Biochemist: The target is a type III secretion system chaperone from Sutterella sp., and the binder is a nanobody, both numbered sequentially.

Target: MDFPTLVSDLGRRLGLSLNLEENGSCGVTFGDDEIGMELVDGRLFLISHLASSLGHETDCARLLNAAHMGLESGFANFGIDEAAGEFTLTRTLEGSMSQETFEKALVLFVRSVRYWKAWLTLPASEQSAQIEPFDLNFTMLRI

Starting design: QVQLQESGGGLVQPGGSLRLSCAASGTTQTLLFMGWYRQAPGKERELVASILLSGVPEYAESVEGRFTISRDNVKNTLYLQMNSLKPEDTAMYYCRDDVTQSWGQGTQVTVSS

Folding the sequences together gives this model.
Amino acid sequence: MDFPTLVSDLGRRLGLSLNLEENGSCGVTFGDDEIGMELVDGRLFLISHLASSLGHETDCARLLNAAHMGLESGFANFGIDEAAGEFTLTRTLEGSMSQETFEKALVLFVRSVRYWKAWLTLPASEQSAQIEPFDLNFTMLRI
Amino acid sequence: QVQLQESGGGLVQPGGSLRLSCAASGTTQTLLFMGWYRQAPGKERELVASILLSGVPEYAESVEGRFTISRDNVKNTLYLQMNSLKPEDTAMYYCRDDVTQSWGQGTQVTVSS
């Protein structure tokens, strides 16, 4: 199943109109978290803005560590959108996949966004109480 | 925030059936991945069943073939049909939105031996 079909089907199940075919991009909000989806050269980019990066240079080392082999980033990439002054999380999906595989990837991405957005905005004393996106005790998130 | 409210628990004889419901309200667009968990006295909370937005389920081995998870995306309601109940199924049952990691208050299921 191609990405335009996967995204359209996601929208139908959510009661939303999601369409990649007109602009190659769309957005959907899960709770307080805006998730952008952009189709470029047959690849679907999931993107979200996490928090202000301005004055947060000390967080960069932690985010680089979190991204090592995807272990704490949900197999996603951290970045800085310099024009917006914000940290971002981005994941690239390639090829065709089932709706199930697409939904599992989306779940992991949204959980990762929620975790790192909270981590970046919480006081250091509260950061350790959060559940990591890679809680492998959940059977559904295993590949 | 999503708010979750379980119902349908109670006392039942071994071999009996119950249907649990979980009503979701508030910001329901986070309902990509829902689950039922249970906690027996003196034990850790364990996953019973989970379900994707598309309706694809997974089950713990201890309940497979006896329990059926389902969801109604129009009503934003999660269900657990429990058949062939055993005393070891006695627990507090919890609904969870696994994306936001939000929990319901729980509903007690007691299977008298």

How does the nanobody sit?

Structural biologist: Its CDR1 covers a hydrophobic patch formed by target Phe30, Leu106 and Val107. CDR2 lies against helical residues including target Arg13, Glu100 and Glu103, while CDR3 reaches target Val110, Arg114 and Phe138. These structures, like the effect of every substitution, are computed rather than measured.

Biochemist: The first candidate changes Asp98 to Phe in CDR3. What happens?

Structural biologist: Asp98 rests against target Phe138, and replacing it is predicted to be deleterious. Phe98 makes a backbone hydrogen bond to target Arg111, but binder Thr30 loses target Phe30. The ring apparently finds no packing to compensate.

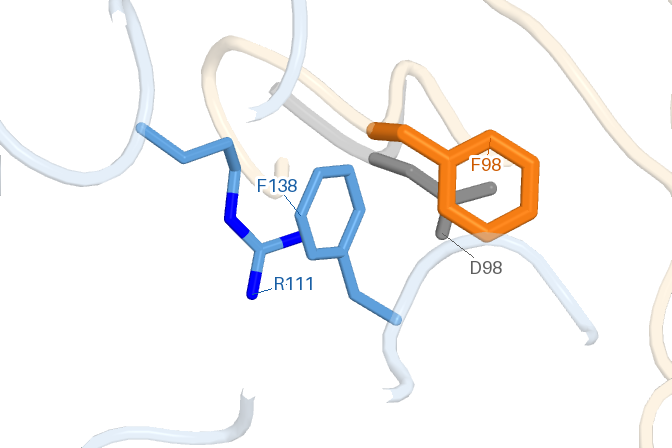
Asp98 to Phe near target Arg111 and Phe138, with the old side chain gray, the new one orange and target residues blue. The close-ups each come from a single predicted structure, whose polar contacts are dashed; a bond that most other predictions lack is treated as absent in the text.

Biochemist: What about Thr30 to Ser, Ile51 to Leu, Ser54 to Arg and Val99 to Ile together?

Structural biologist: Thr30 contacts target Phe30, Ile51 grazes target Met140, Ser54 hydrogen-bonds to target Glu103 beside Arg13, and Val99 sits on target Val107 and Val110. The candidate scores far below the start, with no reliable placement. Arg54 might crowd target Arg13, but no substitution is isolated.

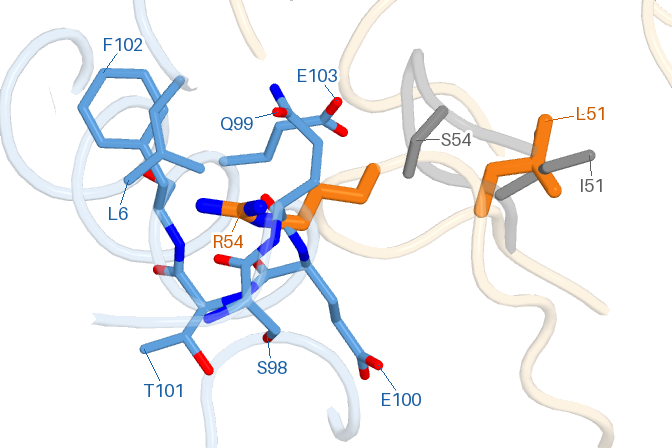
Ser54 to Arg and Ile51 to Leu, overlaid on the earlier pose near target Gln99, Glu100 and Glu103.

Biochemist: And Leu52 to Arg in CDR2, with Thr100 to Tyr in CDR3?

Structural biologist: Leu52 lies across target Glu100, Glu103, Lys104 and Met140, and Thr100 meets target Arg114. The pair ranks much lower, and its pose is uncertain. Charged residues have greasy stems, which may suit leucine better than arginine, though the tyrosine could equally be responsible.

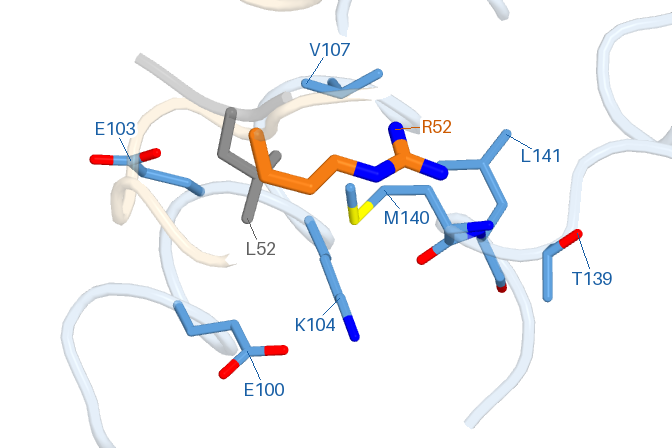
Leu52 to Arg, superimposed on the earlier pose beside target Glu100, Glu103 and Lys104.

Biochemist: How about Thr30 to Arg in CDR1 and Glu58 to Asp in CDR2?

Structural biologist: Thr30 touches target Phe30. Glu58 contacts target Thr139 and Met140 and forms a salt bridge with Lys104, but sits near the like-charged Glu100. This candidate comes out ahead in the prediction and becomes the running best. In a shifted pose, Arg30 spans target Leu14, Leu16 and Phe30 and hydrogen-bonds to the Thr29 backbone. Asp58 meets target Leu141, and Thr100 gains a backbone hydrogen bond to target Arg114. Longer reach, relieved repulsion or both could explain it.

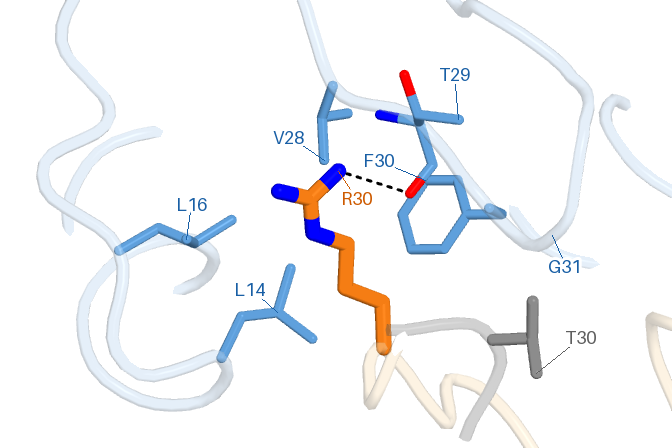
Thr30 to Arg among target Leu14, Leu16, Thr29 and Phe30.

Biochemist: From there, what do Leu53 to Lys and Thr100 to Glu do?

Structural biologist: Leu53 nestles against target Arg13 and Leu14, its backbone bonded to Glu103, and Thr100 holds target Arg114. The change is predicted to diminish binding sharply, and no dependable pose emerges. Lysine would put positive charge beside target Arg13, a plausible but unisolated cause.

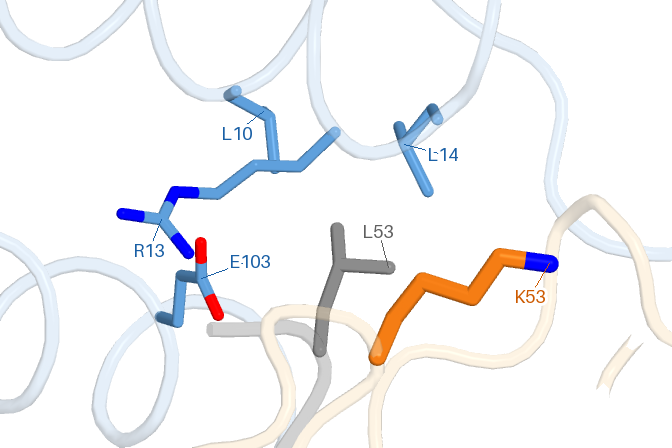
Leu53 to Lys near target Leu10, Arg13, Leu14 and Glu103.

Biochemist: Suppose Thr28 goes to Arg in CDR1, and Thr100 to Asn.

Structural biologist: Thr28 only brushes target Gly31, while Thr100 both packs against and bonds to target Arg114. The candidate falls behind in the prediction. Arg28 finds no stable partner, and Asn100 keeps the backbone bond without the packing. The pose moves, parting binder Val99 from target Val107 and binder Gln101 from target Glu132, so CDR3 may be less well seated.

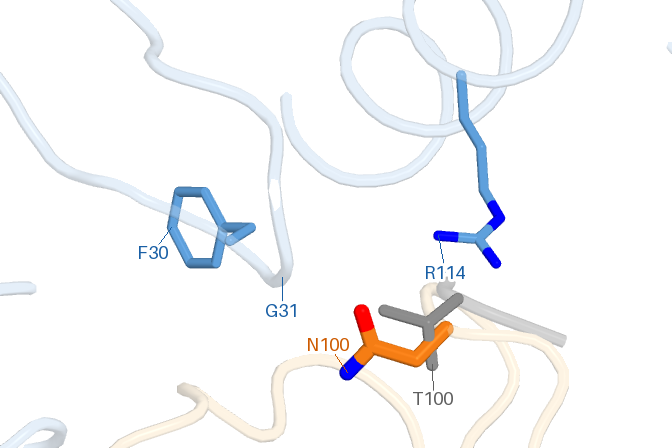
Thr100 to Asn beside target Phe30, Gly31 and Arg114.

Biochemist: What of Leu52 to Lys with Asp58 to Leu?

Structural biologist: Leu52 covers target Glu100, Glu103 and Lys104, and Asp58 leans on target Leu141. Together they score well below the running best, without a trustworthy pose. Lys52 might be repelled by target Lys104, but Leu58 could also contribute.

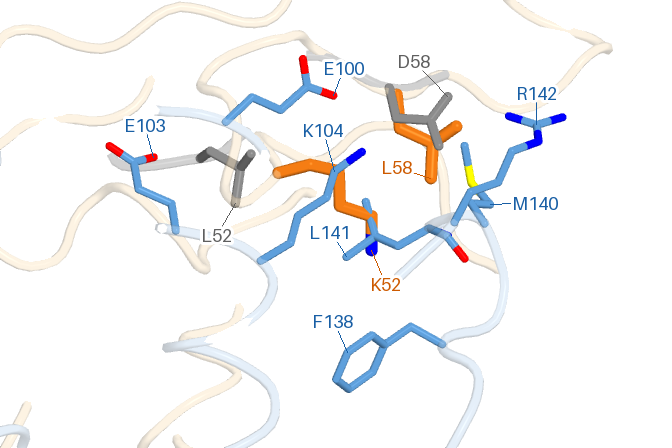
Leu52 to Lys and Asp58 to Leu, placed on the earlier pose near target Glu103, Lys104 and Leu141.

Biochemist: And Thr28 to Gly with Phe33 to Thr, both in CDR1?

Structural biologist: Thr28 skims target Gly31, and Phe33 presses on target Val107 and Leu141. The pair is predicted to be strongly deleterious. Gly28 has no lasting contact. Thr33 hydrogen-bonds to target Glu103, while binder Ser54 loses its side-chain bond there and binder Arg30 and Leu52 shed contacts. Lost hydrophobic cover is a likely cost, though glycine may also loosen the loop.

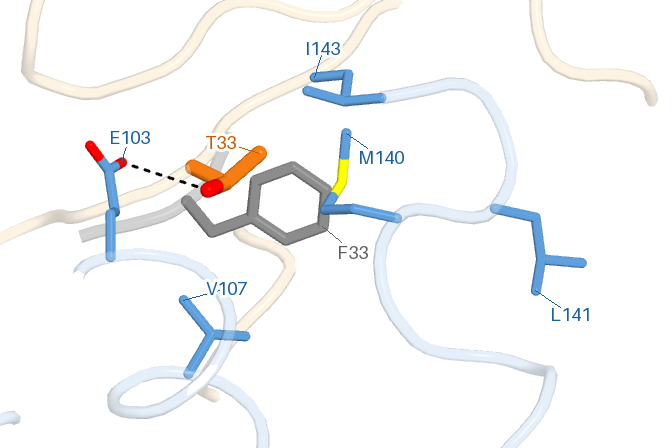
Phe33 to Thr near target Glu103, Val107 and Leu141.

Biochemist: What does Asp98 to Glu do alone?

Structural biologist: In the current pose, Asp98 makes a backbone hydrogen bond to target Arg111. The substitution is predicted to be beneficial and is carried forward. Glu98 keeps that bond, and binder Gln101 stops packing against target Glu132. An acid may suit this arginine-rich edge, but the contacts don't explain the gain.

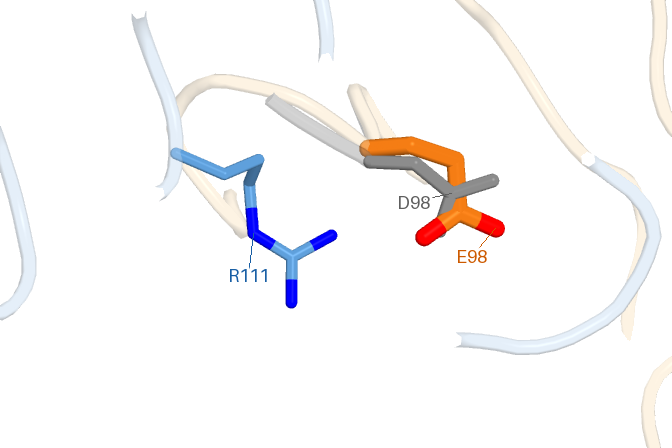
Asp98 to Glu beside target Arg111.

Biochemist: Now take Leu31 to Lys, Ser50 to Tyr, Ser54 to Thr and Tyr59 to Glu.

Structural biologist: Leu31, Ser50 and Tyr59 lightly touch target Leu14, Met140 and Arg142, respectively. Ser54 meets target Arg13 and bonds to Glu103. This candidate ranks far lower and has no well-defined pose, so the contacts cannot identify a cause.

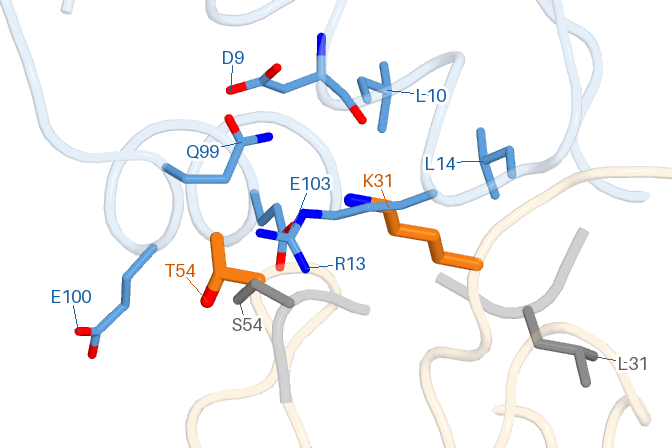
Ser54 to Thr and Leu31 to Lys, overlaid on the earlier pose near target Arg13, Leu14 and Glu103.

Biochemist: How does Leu32 to Ser fare in CDR1?

Structural biologist: Leu32 fills the patch of target Phe30, Leu106 and Val107. Serine is predicted to diminish binding greatly. It merely grazes target Leu14, and binder Arg30 leaves target Leu16, Thr29 and Phe30. New polar contacts, including a salt bridge from Glu98 to target Arg111, don't compensate, suggesting that the leucine is a hydrophobic anchor.

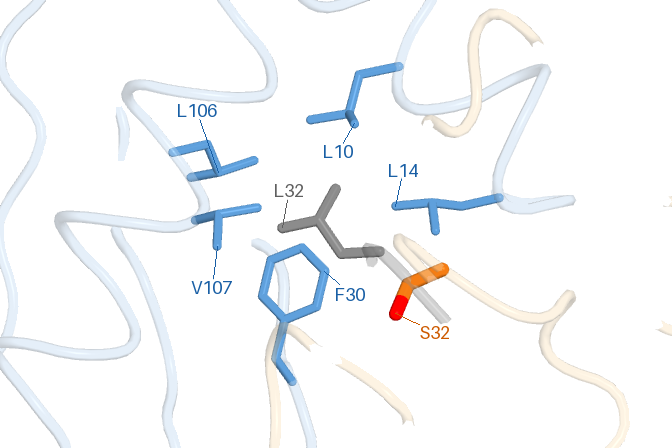
Leu32 to Ser facing target Phe30, Leu106 and Val107.

Biochemist: What about Thr28 to Asp, Phe33 to Leu, Ser54 to Val and Thr100 to Leu?

Structural biologist: Thr28 has no consistent contact, and Phe33 lies on target Val107 and Leu141. Ser54 bonds to target Glu103 through backbone and side chain, and Thr100 to target Arg114 through backbone. The combination scores above the running best and replaces it. Asp28 reaches target Gly31, and Leu33 retains target Val107. Val54 packs against target Arg13, Gln99, Glu100 and Glu103, and Leu100 against target Gly31 and Arg114, both keeping their backbone bonds. Broader packing probably helps, though the credit cannot be divided.

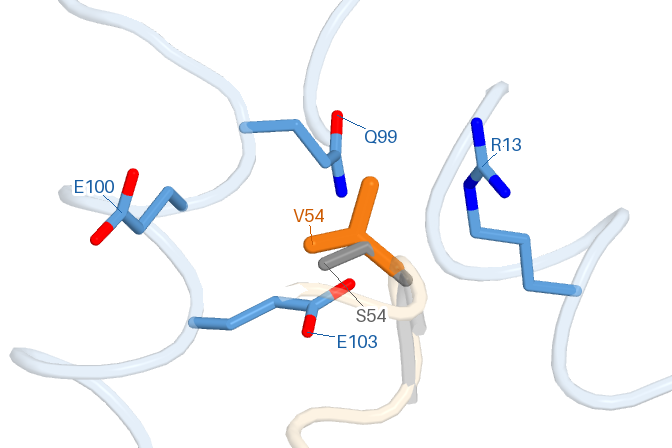
Ser54 to Val among target Arg13, Gln99, Glu100 and Glu103.

Biochemist: And Val99 to Glu in CDR3?

Structural biologist: Val99 sits on target Val107 and Val110, with a backbone bond to Arg114. The candidate comes out far behind in the prediction. Glu99 still touches both valines but loses that bond, and binder Arg96 and Gln101 let go of target Glu132. Burying a carboxylate against hydrocarbon is probably costly.

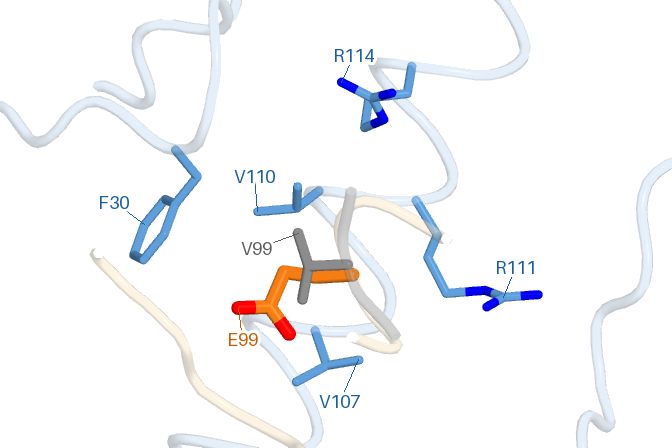
Val99 to Glu near target Val107, Val110 and Arg114.

Biochemist: What happens with Asp58 to Leu by itself?

Structural biologist: Asp58 now only brushes target Met140 and Leu141. The substitution ranks much lower. Leu58 packs against target Met140, but binder Asp28, Leu52 and Leu53 lose target Gly31, Glu100 and Glu103, respectively. A greasy contact here may pull the nanobody off better ones.

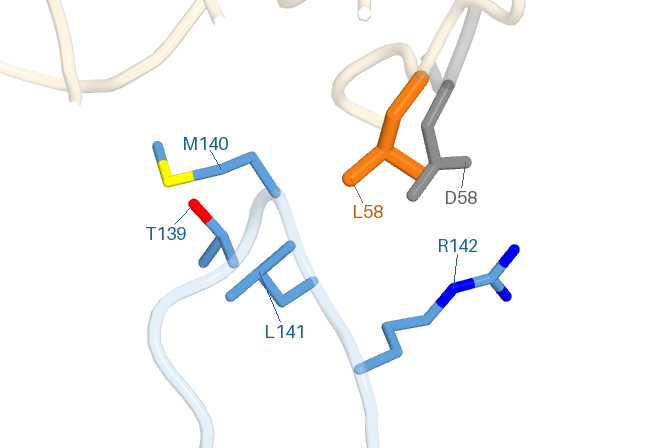
Asp58 to Leu beside target Met140 and Leu141.

Biochemist: Consider Leu32 to His, Leu33 to Phe, Val99 to Met and Leu100 to Glu.

Structural biologist: Leu32, Leu33 and Val99 share the patch around target Val107, and Leu100 contacts target Gly31 and Arg114. The set is predicted to be highly deleterious. The pose shifts: His32 moves to target Leu14, Phe33 and Met99 take over target Phe30, and Glu100 of the binder has no stable contact. The new packing seemingly cannot replace the original fit.

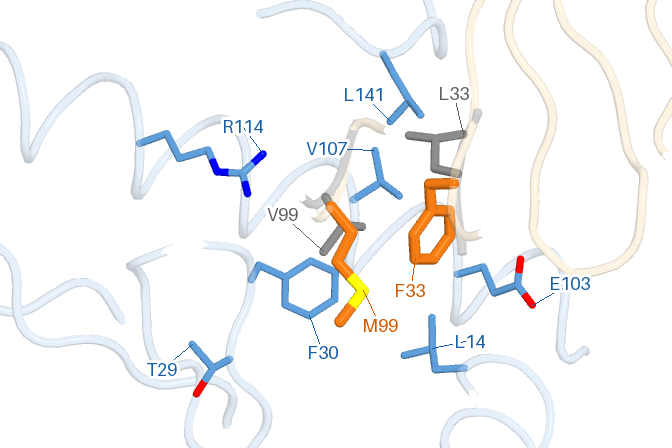
Val99 to Met and Leu33 to Phe near target Leu14, Phe30 and Val107, with the old binder laid onto the new pose.

Biochemist: What about Leu32 to Arg with Ser50 to Ala?

Structural biologist: Leu32 occupies target Phe30, Leu106 and Val107, while Ser50 hardly reaches target Leu141. The pair scores far below the running best and cannot be placed reliably. Charge in the hydrophobic patch is the likelier cause, consistent with the serine result at position 32.

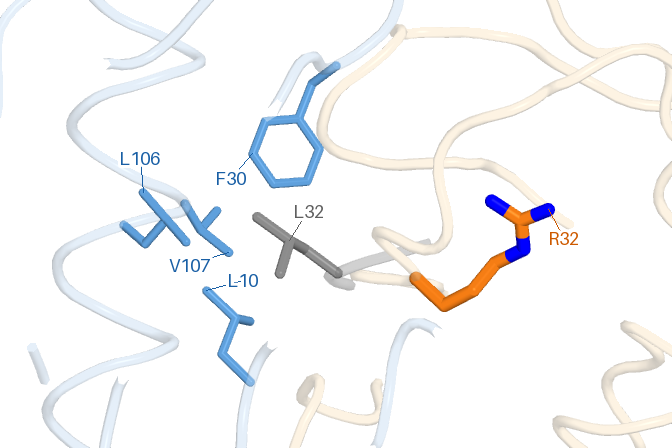
Leu32 to Arg, superimposed on the earlier pose against target Phe30, Leu106 and Val107.

Biochemist: And Leu53 to Gly with Leu100 to Ala?

Structural biologist: Leu53 contacts target Arg13, Leu14 and Glu103, and Leu100 contacts target Gly31 and Arg114. The candidate is predicted to diminish binding severely, leaving the pose unresolved. Trimming both side chains presumably removes too much packing.

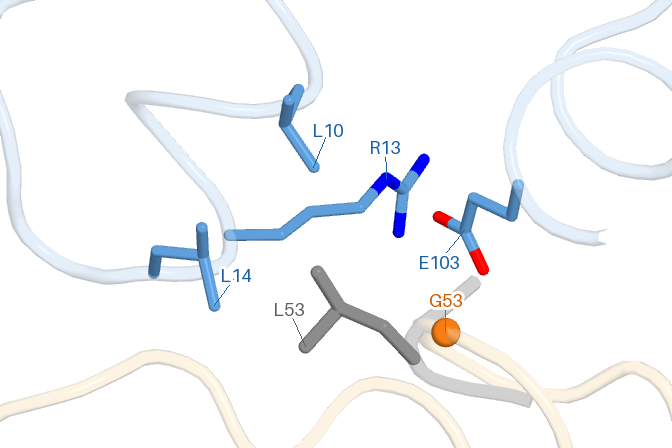
Leu53 to Gly, placed on the earlier pose near target Arg13, Leu14 and Glu103.

Biochemist: Which design is best overall?

Structural biologist: The one carrying Asp28, Arg30, Leu33, Val54, Asp58, Glu98 and Leu100. It ranks far above the start, with a confidently predicted interface.

Final design: QVQLQESGGGLVQPGGSLRLSCAASGTDQRLLLMGWYRQAPGKERELVASILLVGVPDYAESVEGRFTISRDNVKNTLYLQMNSLKPEDTAMYYCRDEVLQSWGQGTQVTVSS

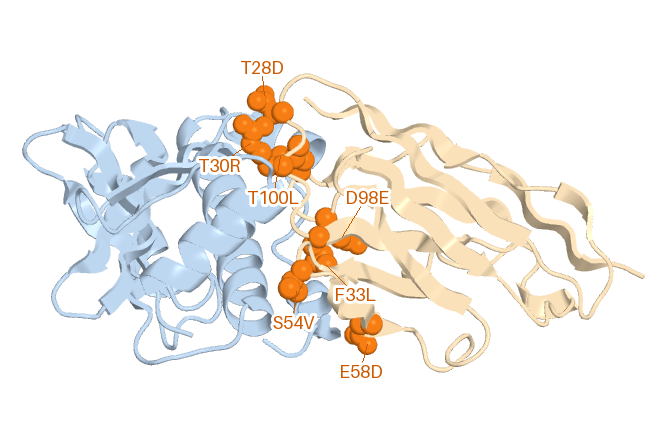
The final complex, with the target pale blue, the binder pale orange and side chains that differ from the start as orange spheres.

Biochemist: So what does this target want from a binder?

Structural biologist: The predictions favor a hydrophobic center, with binder Leu32, Leu33 and Val99 covering target Phe30, Leu106, Val107 and Val110. Single substitutions support this at positions 32 and 99. Around it, they favor aliphatic side chains at binder positions 52, 53, 54 and 100, lying along charged target residues while the backbone bonds to target Glu103 and Arg114, although that evidence comes from combined substitutions. At the rim, the favored design has Arg30, Glu98 and a short acid at 58.

The predictions argue against polar or charged residues at 32 and 99, phenylalanine at 98 and leucine at 58. More tentatively, they suggest avoiding positive charge at 52 through 54 and keeping side-chain bulk at 33, 53 and 100.